# Mutating a minibinder against a papain-family peptidase

The target was the peptidase C1A papain C-terminal domain-containing protein from Betaproteobacteria.

Target sequence: MIEVEVNHSERLGPPRNQGRRPTCLVFTTSDLNAFANATAHLSVEFLCHHAAKAEESWEPGDGFTVDQVFMAVASPGQPEEHIYPYRPDSQDAPLQAPPIGLMPLYRSPSNKRALALSEVTALVRQGRAVGVVMAVTKSLFYPRDGIVEFDPYVIPDQFHAMVAVGVGTHRTTNETHIYLRNSWGAEWGNQGHAWVPERHLRLHMQEGFAV

Starting binder: GRYRVLRAEATLFEDEPDEVEVIAEVENLDDDDEDEVVLEATVFADDDGEEREINRYTRYASLDDDRGRLEQGVYLGDDADADDFTVRVKVRAR

Predicted structure:
Amino acid sequence: MIEVEVNHSERLGPPRNQGRRPTCLVFTTSDLNAFANATAHLSVEFLCHHAAKAEESWEPGDGFTVDQVFMAVASPGQPEEHIYPYRPDSQDAPLQAPPIGLMPLYRSPSNKRALALSEVTALVRQGRAVGVVMAVTKSLFYPRDGIVEFDPYVIPDQFHAMVAVGVGTHRTTNETHIYLRNSWGAEWGNQGHAWVPERHLRLHMQEGFAV
Amino acid sequence: GRYRVLRAEATLFEDEPDEVEVIAEVENLDDDDEDEVVLEATVFADDDGEEREINRYTRYASLDDDRGRLEQGVYLGDDADADDFTVRVKVRAR
């Protein structure tokens, strides 16, 4: 049982599901942008389109980098999700150009990456949502009682992005836990969220990022 | 940029006997402002003179003015047969 210090998850819409597409970073950054602008869900599909355009070599089925998504979320930003809905089943399909002139577009023009875990934790305590990129472990797929168990062993070459939205303390171990919001649907963890022990992130968090 | 690890230290966490914090002092040797780096920490176990890789961890970091102190947690494992553990640290451009 986690004693909650802060939890900002209610400031975001329901957790979403990326499906079979390699779009975790786009979902994560979309949530950061929506949080910063206090909006409903913003269009991940629109953000995918512009992130892909930021890289000439991008092809259908490719993932995205933090820099691609940062460029797109800064300019042109995103419309609301319902205007240009996500297509979860188009894993290898070419991206379709969105209509011109969509309004309003919500932007996050300032950003920072390569944040350390202590910086992520501090920003969340200060009322912010913060992105994390981490190595994937088997324990990440099957949270137990809303907690990702500590697992020191990575699945090689697999990384995943999620949104840090809370900080708490495990009542038995007194270990700090970070509340992470995933894009694997509401059935993952507790309604799309799980507590992750700080010691797990000390091993596996590659970076934090913020808008 | 070319990067040099000036010093690397490993410190046990007090209540986590299988975990070590690696602290590396890193310098960018080139005058190129490429201060976005990847730190890679690889853990080896020495078992009767046979060294084998058991874990590998990476993180991104930014150097400040061509230098930085970078931290990375590593797990040594609980291999009771290992005589010693070695952590090797490398830094490269992101």

All structures and binding outcomes here were computational predictions, not measurements.

## The binder's loop near target R199 and its fourth strand

The first step, F13L/E16F/N55G/A93P, brought a predicted decline in binding. In the binder's loop, F16 still lay against target R199 but could not keep E16's salt bridge, and L13 only grazed target R202, where F13 had packed. On strand 4, G55 gave up the contact with target Y153, while position 93 stayed off the interface. Any of these losses could have contributed.

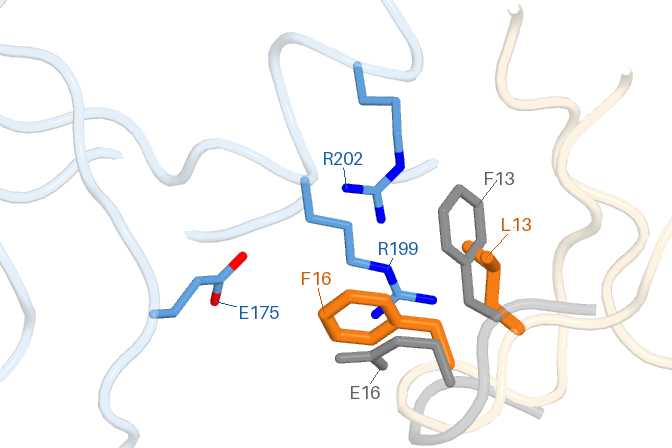
Binder mutations E16F/F13L near target E175, R199 and R202, with old side chains gray, new ones orange and target residues blue. The close-ups each come from a single predicted structure, whose polar contacts are dashed; only those that persist from model to model count as bonds in the text.

With N55G/Y57L, the complex was predicted to form less readily than with the starting design. Binder Y57 had hydrogen-bonded to the backbone of target P152 and rested against L203 and H204. Neither new residue held a steady contact, the binder shifted, and its Y60 lost a backbone pairing with target Q206. The smaller side chains probably left strand 4 poorly anchored.

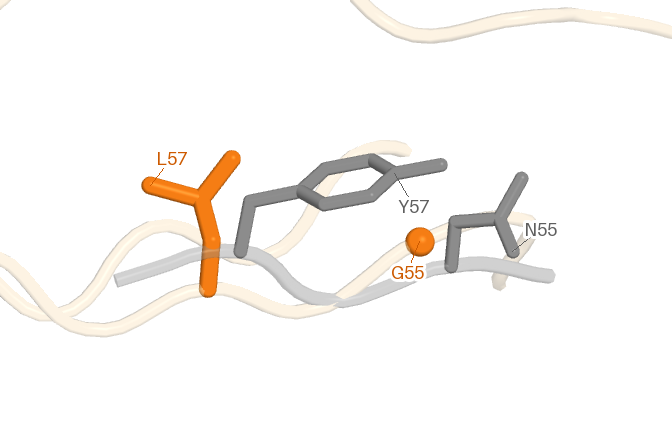
Binder mutations Y57L/N55G, with the old binder overlaid on the new pose.

## Binder strands 2 and 4

Modelling placed E19F/R59L far below the starting design. Binder E19, on strand 2, had formed salt bridges with target R199 and R202, while binder R59 had leaned on target Q206. The variant could not be placed reliably, so its contacts were unknown. Removing a negative charge from beside these arginines was a plausible cause, though R59L may have mattered too.

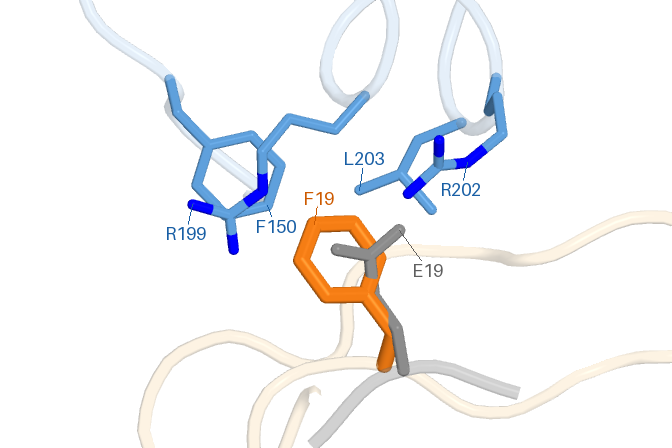
Binder mutation E19F, overlaid on the earlier pose beside target F150, R199, R202 and L203.

Following A10V/E19M/T42I/Y57L, the modelled complex was less stable. Binder M19 found hydrophobic partners in target F150 and L203, at the price of the salt bridges. L57 again lost the tyrosine's contacts and the binder moved, while its positions 10 and 42 stayed clear of the target. The new packing apparently did not make up for the losses.

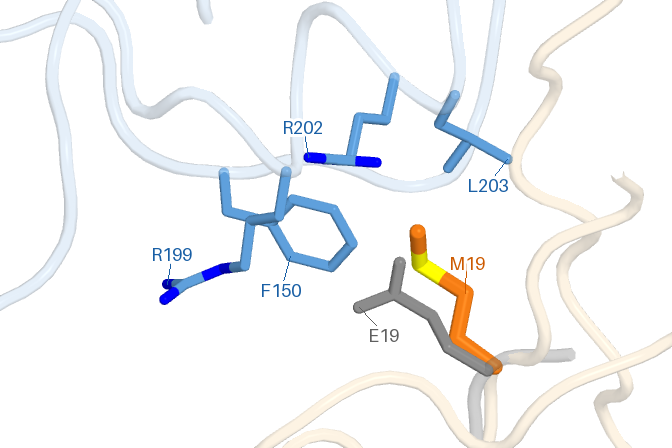
Binder mutation E19M among target F150, R199, R202 and L203.

## Around target Q206, R113 and L203

The next step made Y60M/Q72F, and predicted binding declined. Binder Y60 had paired its backbone with target Q206 and packed against Q206 and E207, whereas M60 lay against target R113 and A114. On strand 5, binder Q72 had hydrogen-bonded to the backbone of target R202 and L203. Phenylalanine, with no amide to offer, merely brushed R202.

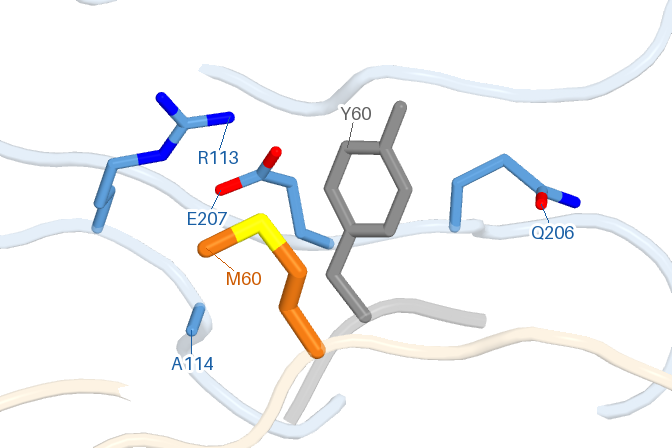
Binder mutation Y60M with target R113, A114, Q206 and E207.

A binder carrying A61F/R94E was expected to form the complex much less readily. Its R94 had packed against target R113 despite their like charges, yet reversing the charge produced no salt bridge. Neither E94 nor F61 touched the target steadily, and binder T58 and Y60 lost their hydrogen bonds to target Q206. A bulky ring in place of A61 may have disturbed the seating of strand 4.

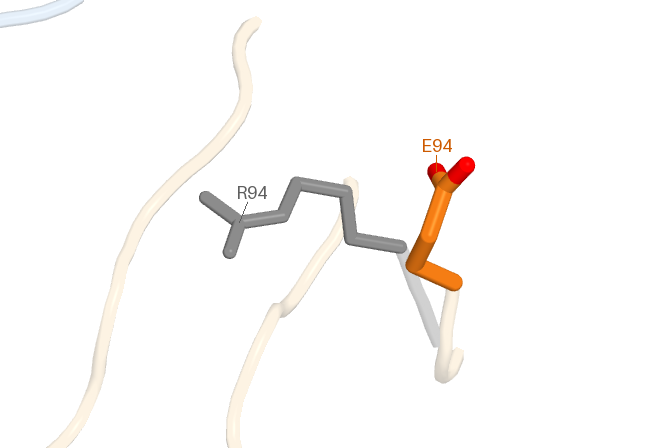
Binder mutation R94E, with the old binder overlaid on the new pose.

E36D/Y57F/R59M/Y75D came out far below the starting design in the predictions. No dependable binding arrangement emerged, leaving only the old contacts to go on. Binder Y75 had covered target F150, P152, Y153 and L203, a largely hydrophobic patch likely to suit a small, charged aspartate poorly. Y57F also removed the hydroxyl suited to bonding with the backbone of target P152.

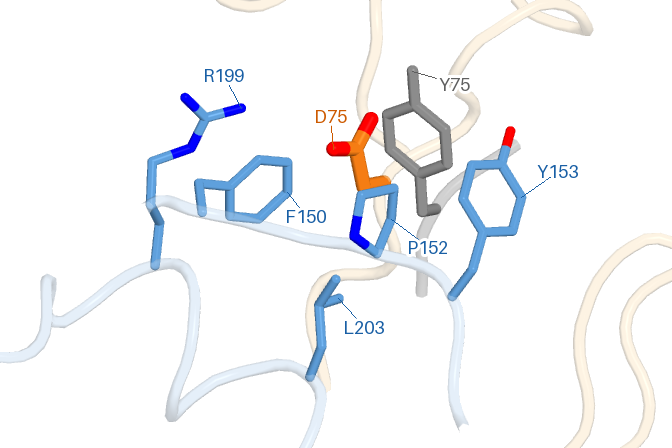
Binder mutation Y75D, overlaid on the earlier pose near target F150, P152, Y153 and L203.

After E16W/R59L/Q72Y/R94F, the computed complex was much less stable. Binder W16 lay against target E175 and R199 without the former salt bridge, and Y72 lost glutamine's hydrogen bonds to the target backbone. L59 hardly reached target Q206, F94 left target R113, and the pose changed. Trading so many polar groups for hydrophobic bulk probably hurt.

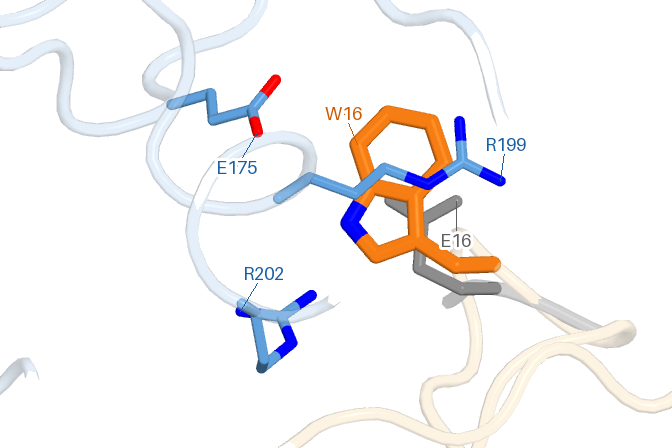
Binder mutation E16W beside target E175, R199 and R202.

## Binder position 55 and target P152 and Y153

For N55T/Y57L, the predicted result was weaker binding. Binder T55 did not keep the contact with target Y153, and L57 found no steady partner. The binder slid, exchanging the backbone pairing of its Y60 with target Q206 for one between its S62 and target A114. The resemblance to N55G/Y57L cast suspicion on the shared leucine.

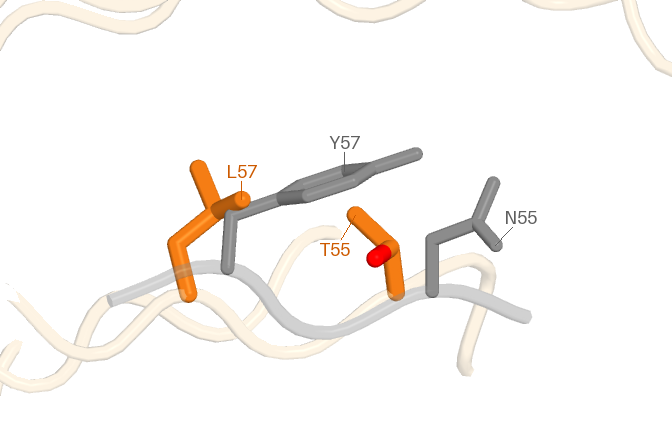
Binder mutations Y57L/N55T, with the old binder overlaid on the new pose.

With T42I/N55Q, the complex was predicted to form more readily. The contacts did not explain why: binder I42 made no steady contact, Q55 only skimmed target P152 where N55 had packed against Y153, and binder Y57 lost its hydrogen bond to target P152. This became the best design so far, and both mutations were carried forward.

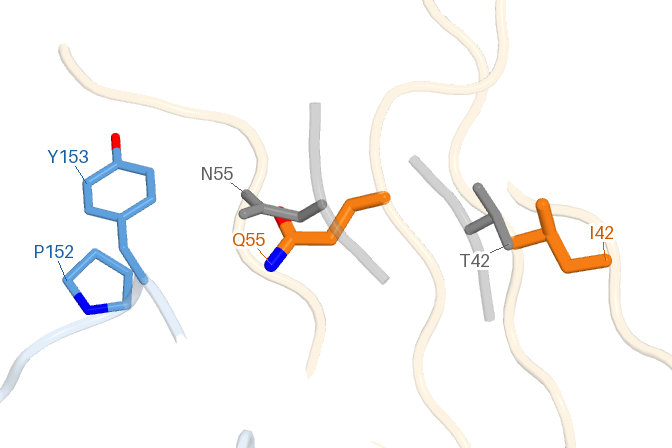
Binder mutations N55Q/T42I with target P152 and Y153.

## Between target A114 and R202

Modelling put E16L/Y60T/A61D/S62M far below this new design. Binder L16 still touched target R199 but lost the salt bridge. T60 kept the backbone bond to target Q206 and the contact with E207, while giving up tyrosine's packing against A114 and Q206. Binder D61 remained marginal and M62 settled against target A114. The lost charge pair and aromatic surface may have outweighed that gain.

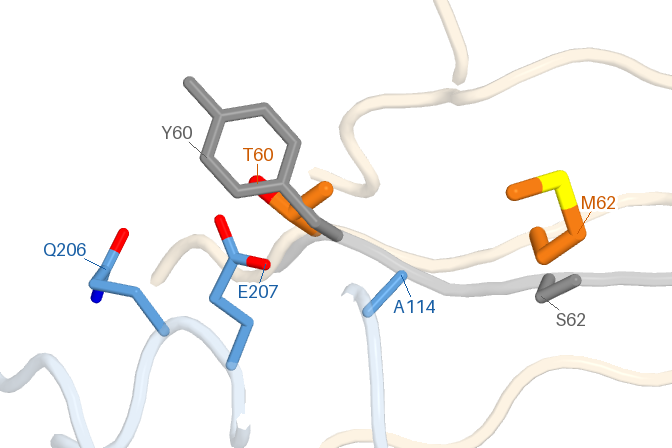
Binder mutations Y60T/S62M beside target A114, Q206 and E207.

Following E19W/R59H/A61L/Q72V, the complex was predicted to be far less stable. Its geometry was too uncertain to assign new contacts. Previously, binder E19 had bridged target R199 and R202, binder R59 and Q72 had both hydrogen-bonded to the backbone of R202, and A61 had grazed target A114. Replacing so many polar partners of one target helix likely removed an anchor.

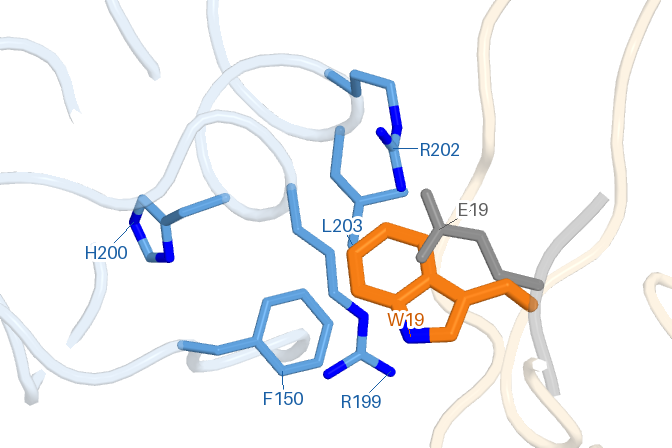
Binder mutation E19W, overlaid on the earlier pose near target F150, R199, R202 and L203.

The step to F13W/Y57A lowered predicted binding. Binder W13 packed against target R202 as phenylalanine had, but A57 lost tyrosine's contact with target L203. Binder Y60 also came away from target Q206, while S62 paired with target A114. The contacts pointed more toward the truncation at 57, though neither mutation was tested alone.

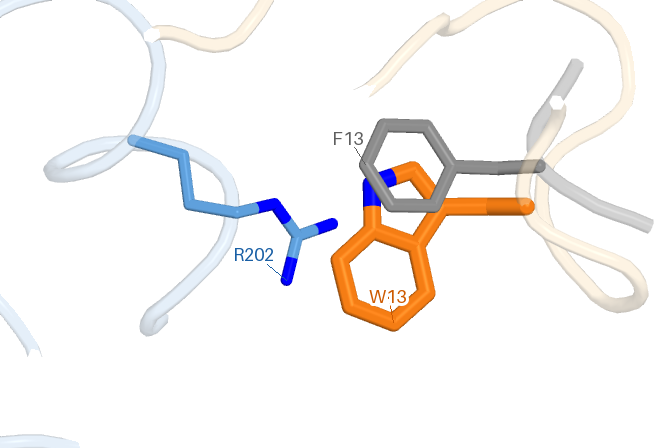
Binder mutation F13W beside target R202.

Given F13L/E36S/D47K/Y57L, the binder was expected to associate less readily. Its E36, on strand 3, had formed a salt bridge with target R113 in the best design so far, and the short, neutral serine lost that contact. L13 still met target R202, K47 stayed off the interface, and L57 let go of target L203 as the pose shifted. Both losses plausibly contributed.

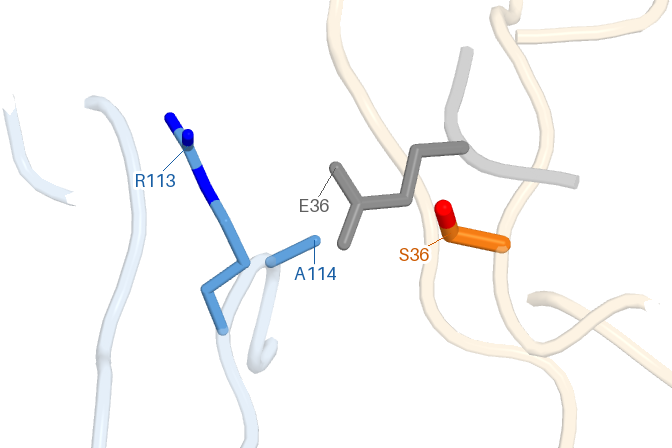
Binder mutation E36S with target R113 and A114.

## The binder's loop near target E175 and the surrounding strands

The prediction for E16Y/D66K/D84S/V91A placed it above the best design so far. Binder Y16 kept packing against target R199 and added a hydrogen bond to target E175, while binder D18 took up a salt bridge with R199. On strand 4, Y57 left target L203 and Y60 lost its pairing with target Q206, as S62 paired with target A114.

Of the mutated residues, only Y16 touched the target steadily, making it the likeliest contributor, although indirect effects of the others remained possible. All four mutations were carried forward.

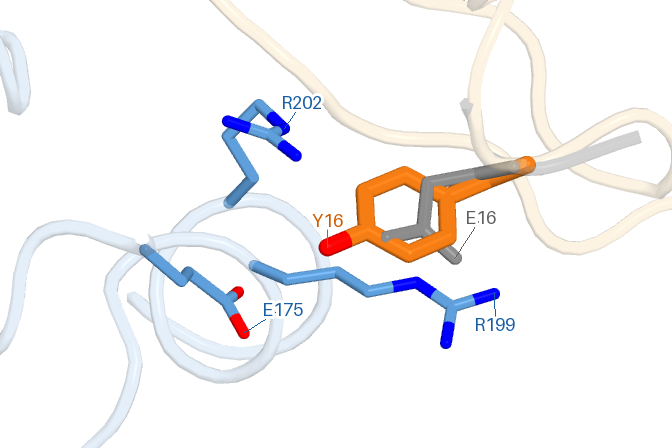
Binder mutation E16Y with target E175, R199 and R202.

Once L12E/Y57L was added to that design, the modelled complex was less stable. Neither position had a steady target contact before or after, so the interface offered no explanation. An effect on the binder's own sheet was one possibility.

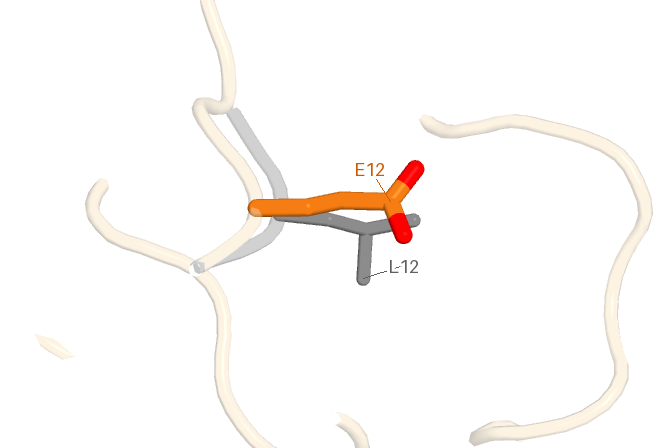
Close-up of binder mutation L12E.

E21R/A61S/Y75H/R94W caused a large decline in predicted binding. Binder E21 had rested against target R202, which R21 scarcely reached, perhaps through charge repulsion. The smaller H75 kept target P152 but lost L203, and W94 gave up a salt bridge that R94 had by then formed with target D67. Binder position 61 still only brushed target A114.

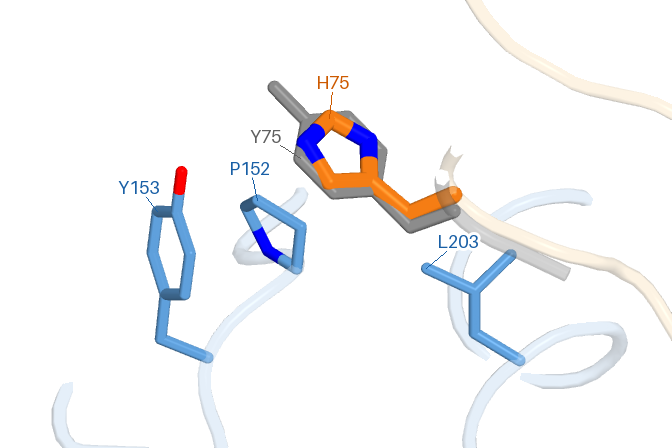
Binder mutation Y75H beside target P152, Y153 and L203.

With Y16F/E19Q, the complex was predicted to form much less readily. Binder F16 still lay against target E175 and R199 but lacked the hydroxyl for a hydrogen bond. Q19 bonded to the backbone of target R199 instead of forming salt bridges with R199 and R202. Binder D18 lost its bridge too, and new ones from binder E21 and E71 to target R202 did not compensate. Since both mutations nearly preserved shape, the hydroxyl, the charge or both probably mattered.

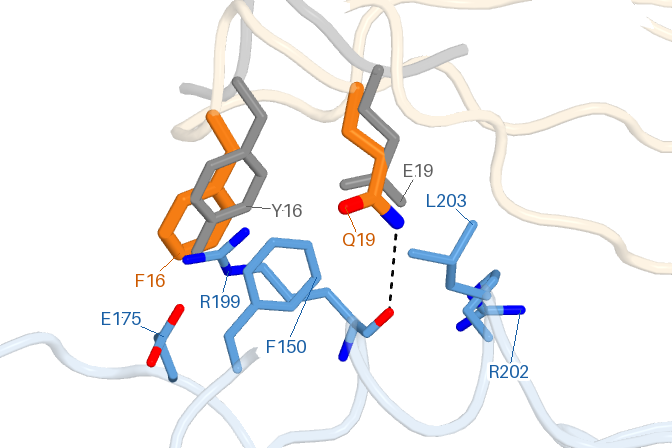
Binder mutations E19Q/Y16F with target F150, E175, R199, R202 and L203.

## The whole interface

The best design overall combined T42I/N55Q with E16Y/D66K/D84S/V91A. It was predicted to bind better than the start, with a confidently modelled interface.

Final binder: GRYRVLRAEATLFEDYPDEVEVIAEVENLDDDDEDEVVLEAIVFADDDGEEREIQRYTRYASLDDKRGRLEQGVYLGDDADADSFTVRVKARAR

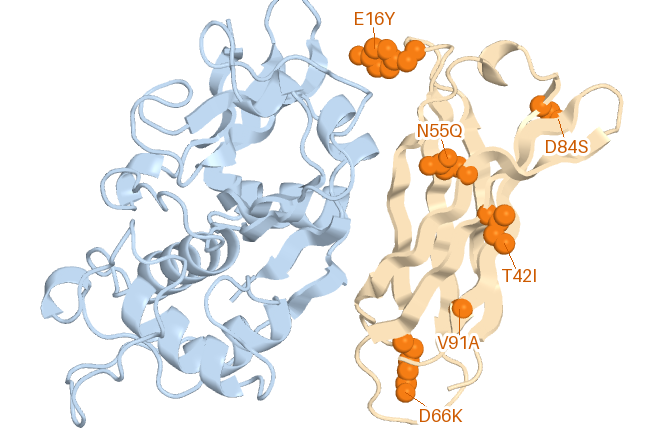
The final complex, with the target pale blue, the binder pale orange and side chains that differ from the start as orange spheres.

The predictions favored a binder that surrounded target R199 and R202 with acidic and aromatic side chains. Binder D18 and E19 supplied salt bridges, F13 and E21 packed against R202, and Y16 combined packing against R199 with a hydrogen bond to target E175. On strand 5, they favored an amide at Q72 to bond with the target backbone, supported by G73's main chain, and a tyrosine at 75 to cover target P152 and L203.

Along target residues 112 to 118, binder S62 paired with the backbone of A114, E36 rested against R113, and E71 hydrogen-bonded to L117 and S118. Binder R94 added a salt bridge to target D67. The S62 pairing also appeared in poorer designs, so it was no guarantee of improvement.

Because every step changed several residues, the warnings were patterns rather than isolated effects. The predictions disfavored every variant that neutralized binder E19, replaced Q72 or Y75, or put a side chain other than tyrosine in place of E16. They also went against all those that changed F13, Y57, R59, A61 or R94, even though positions 57, 59 and 61 ended without firm target contacts. Above all, they favored keeping charged and hydrogen-bonding partners for the target's R199 to L203 stretch over exchanging them for hydrophobic bulk.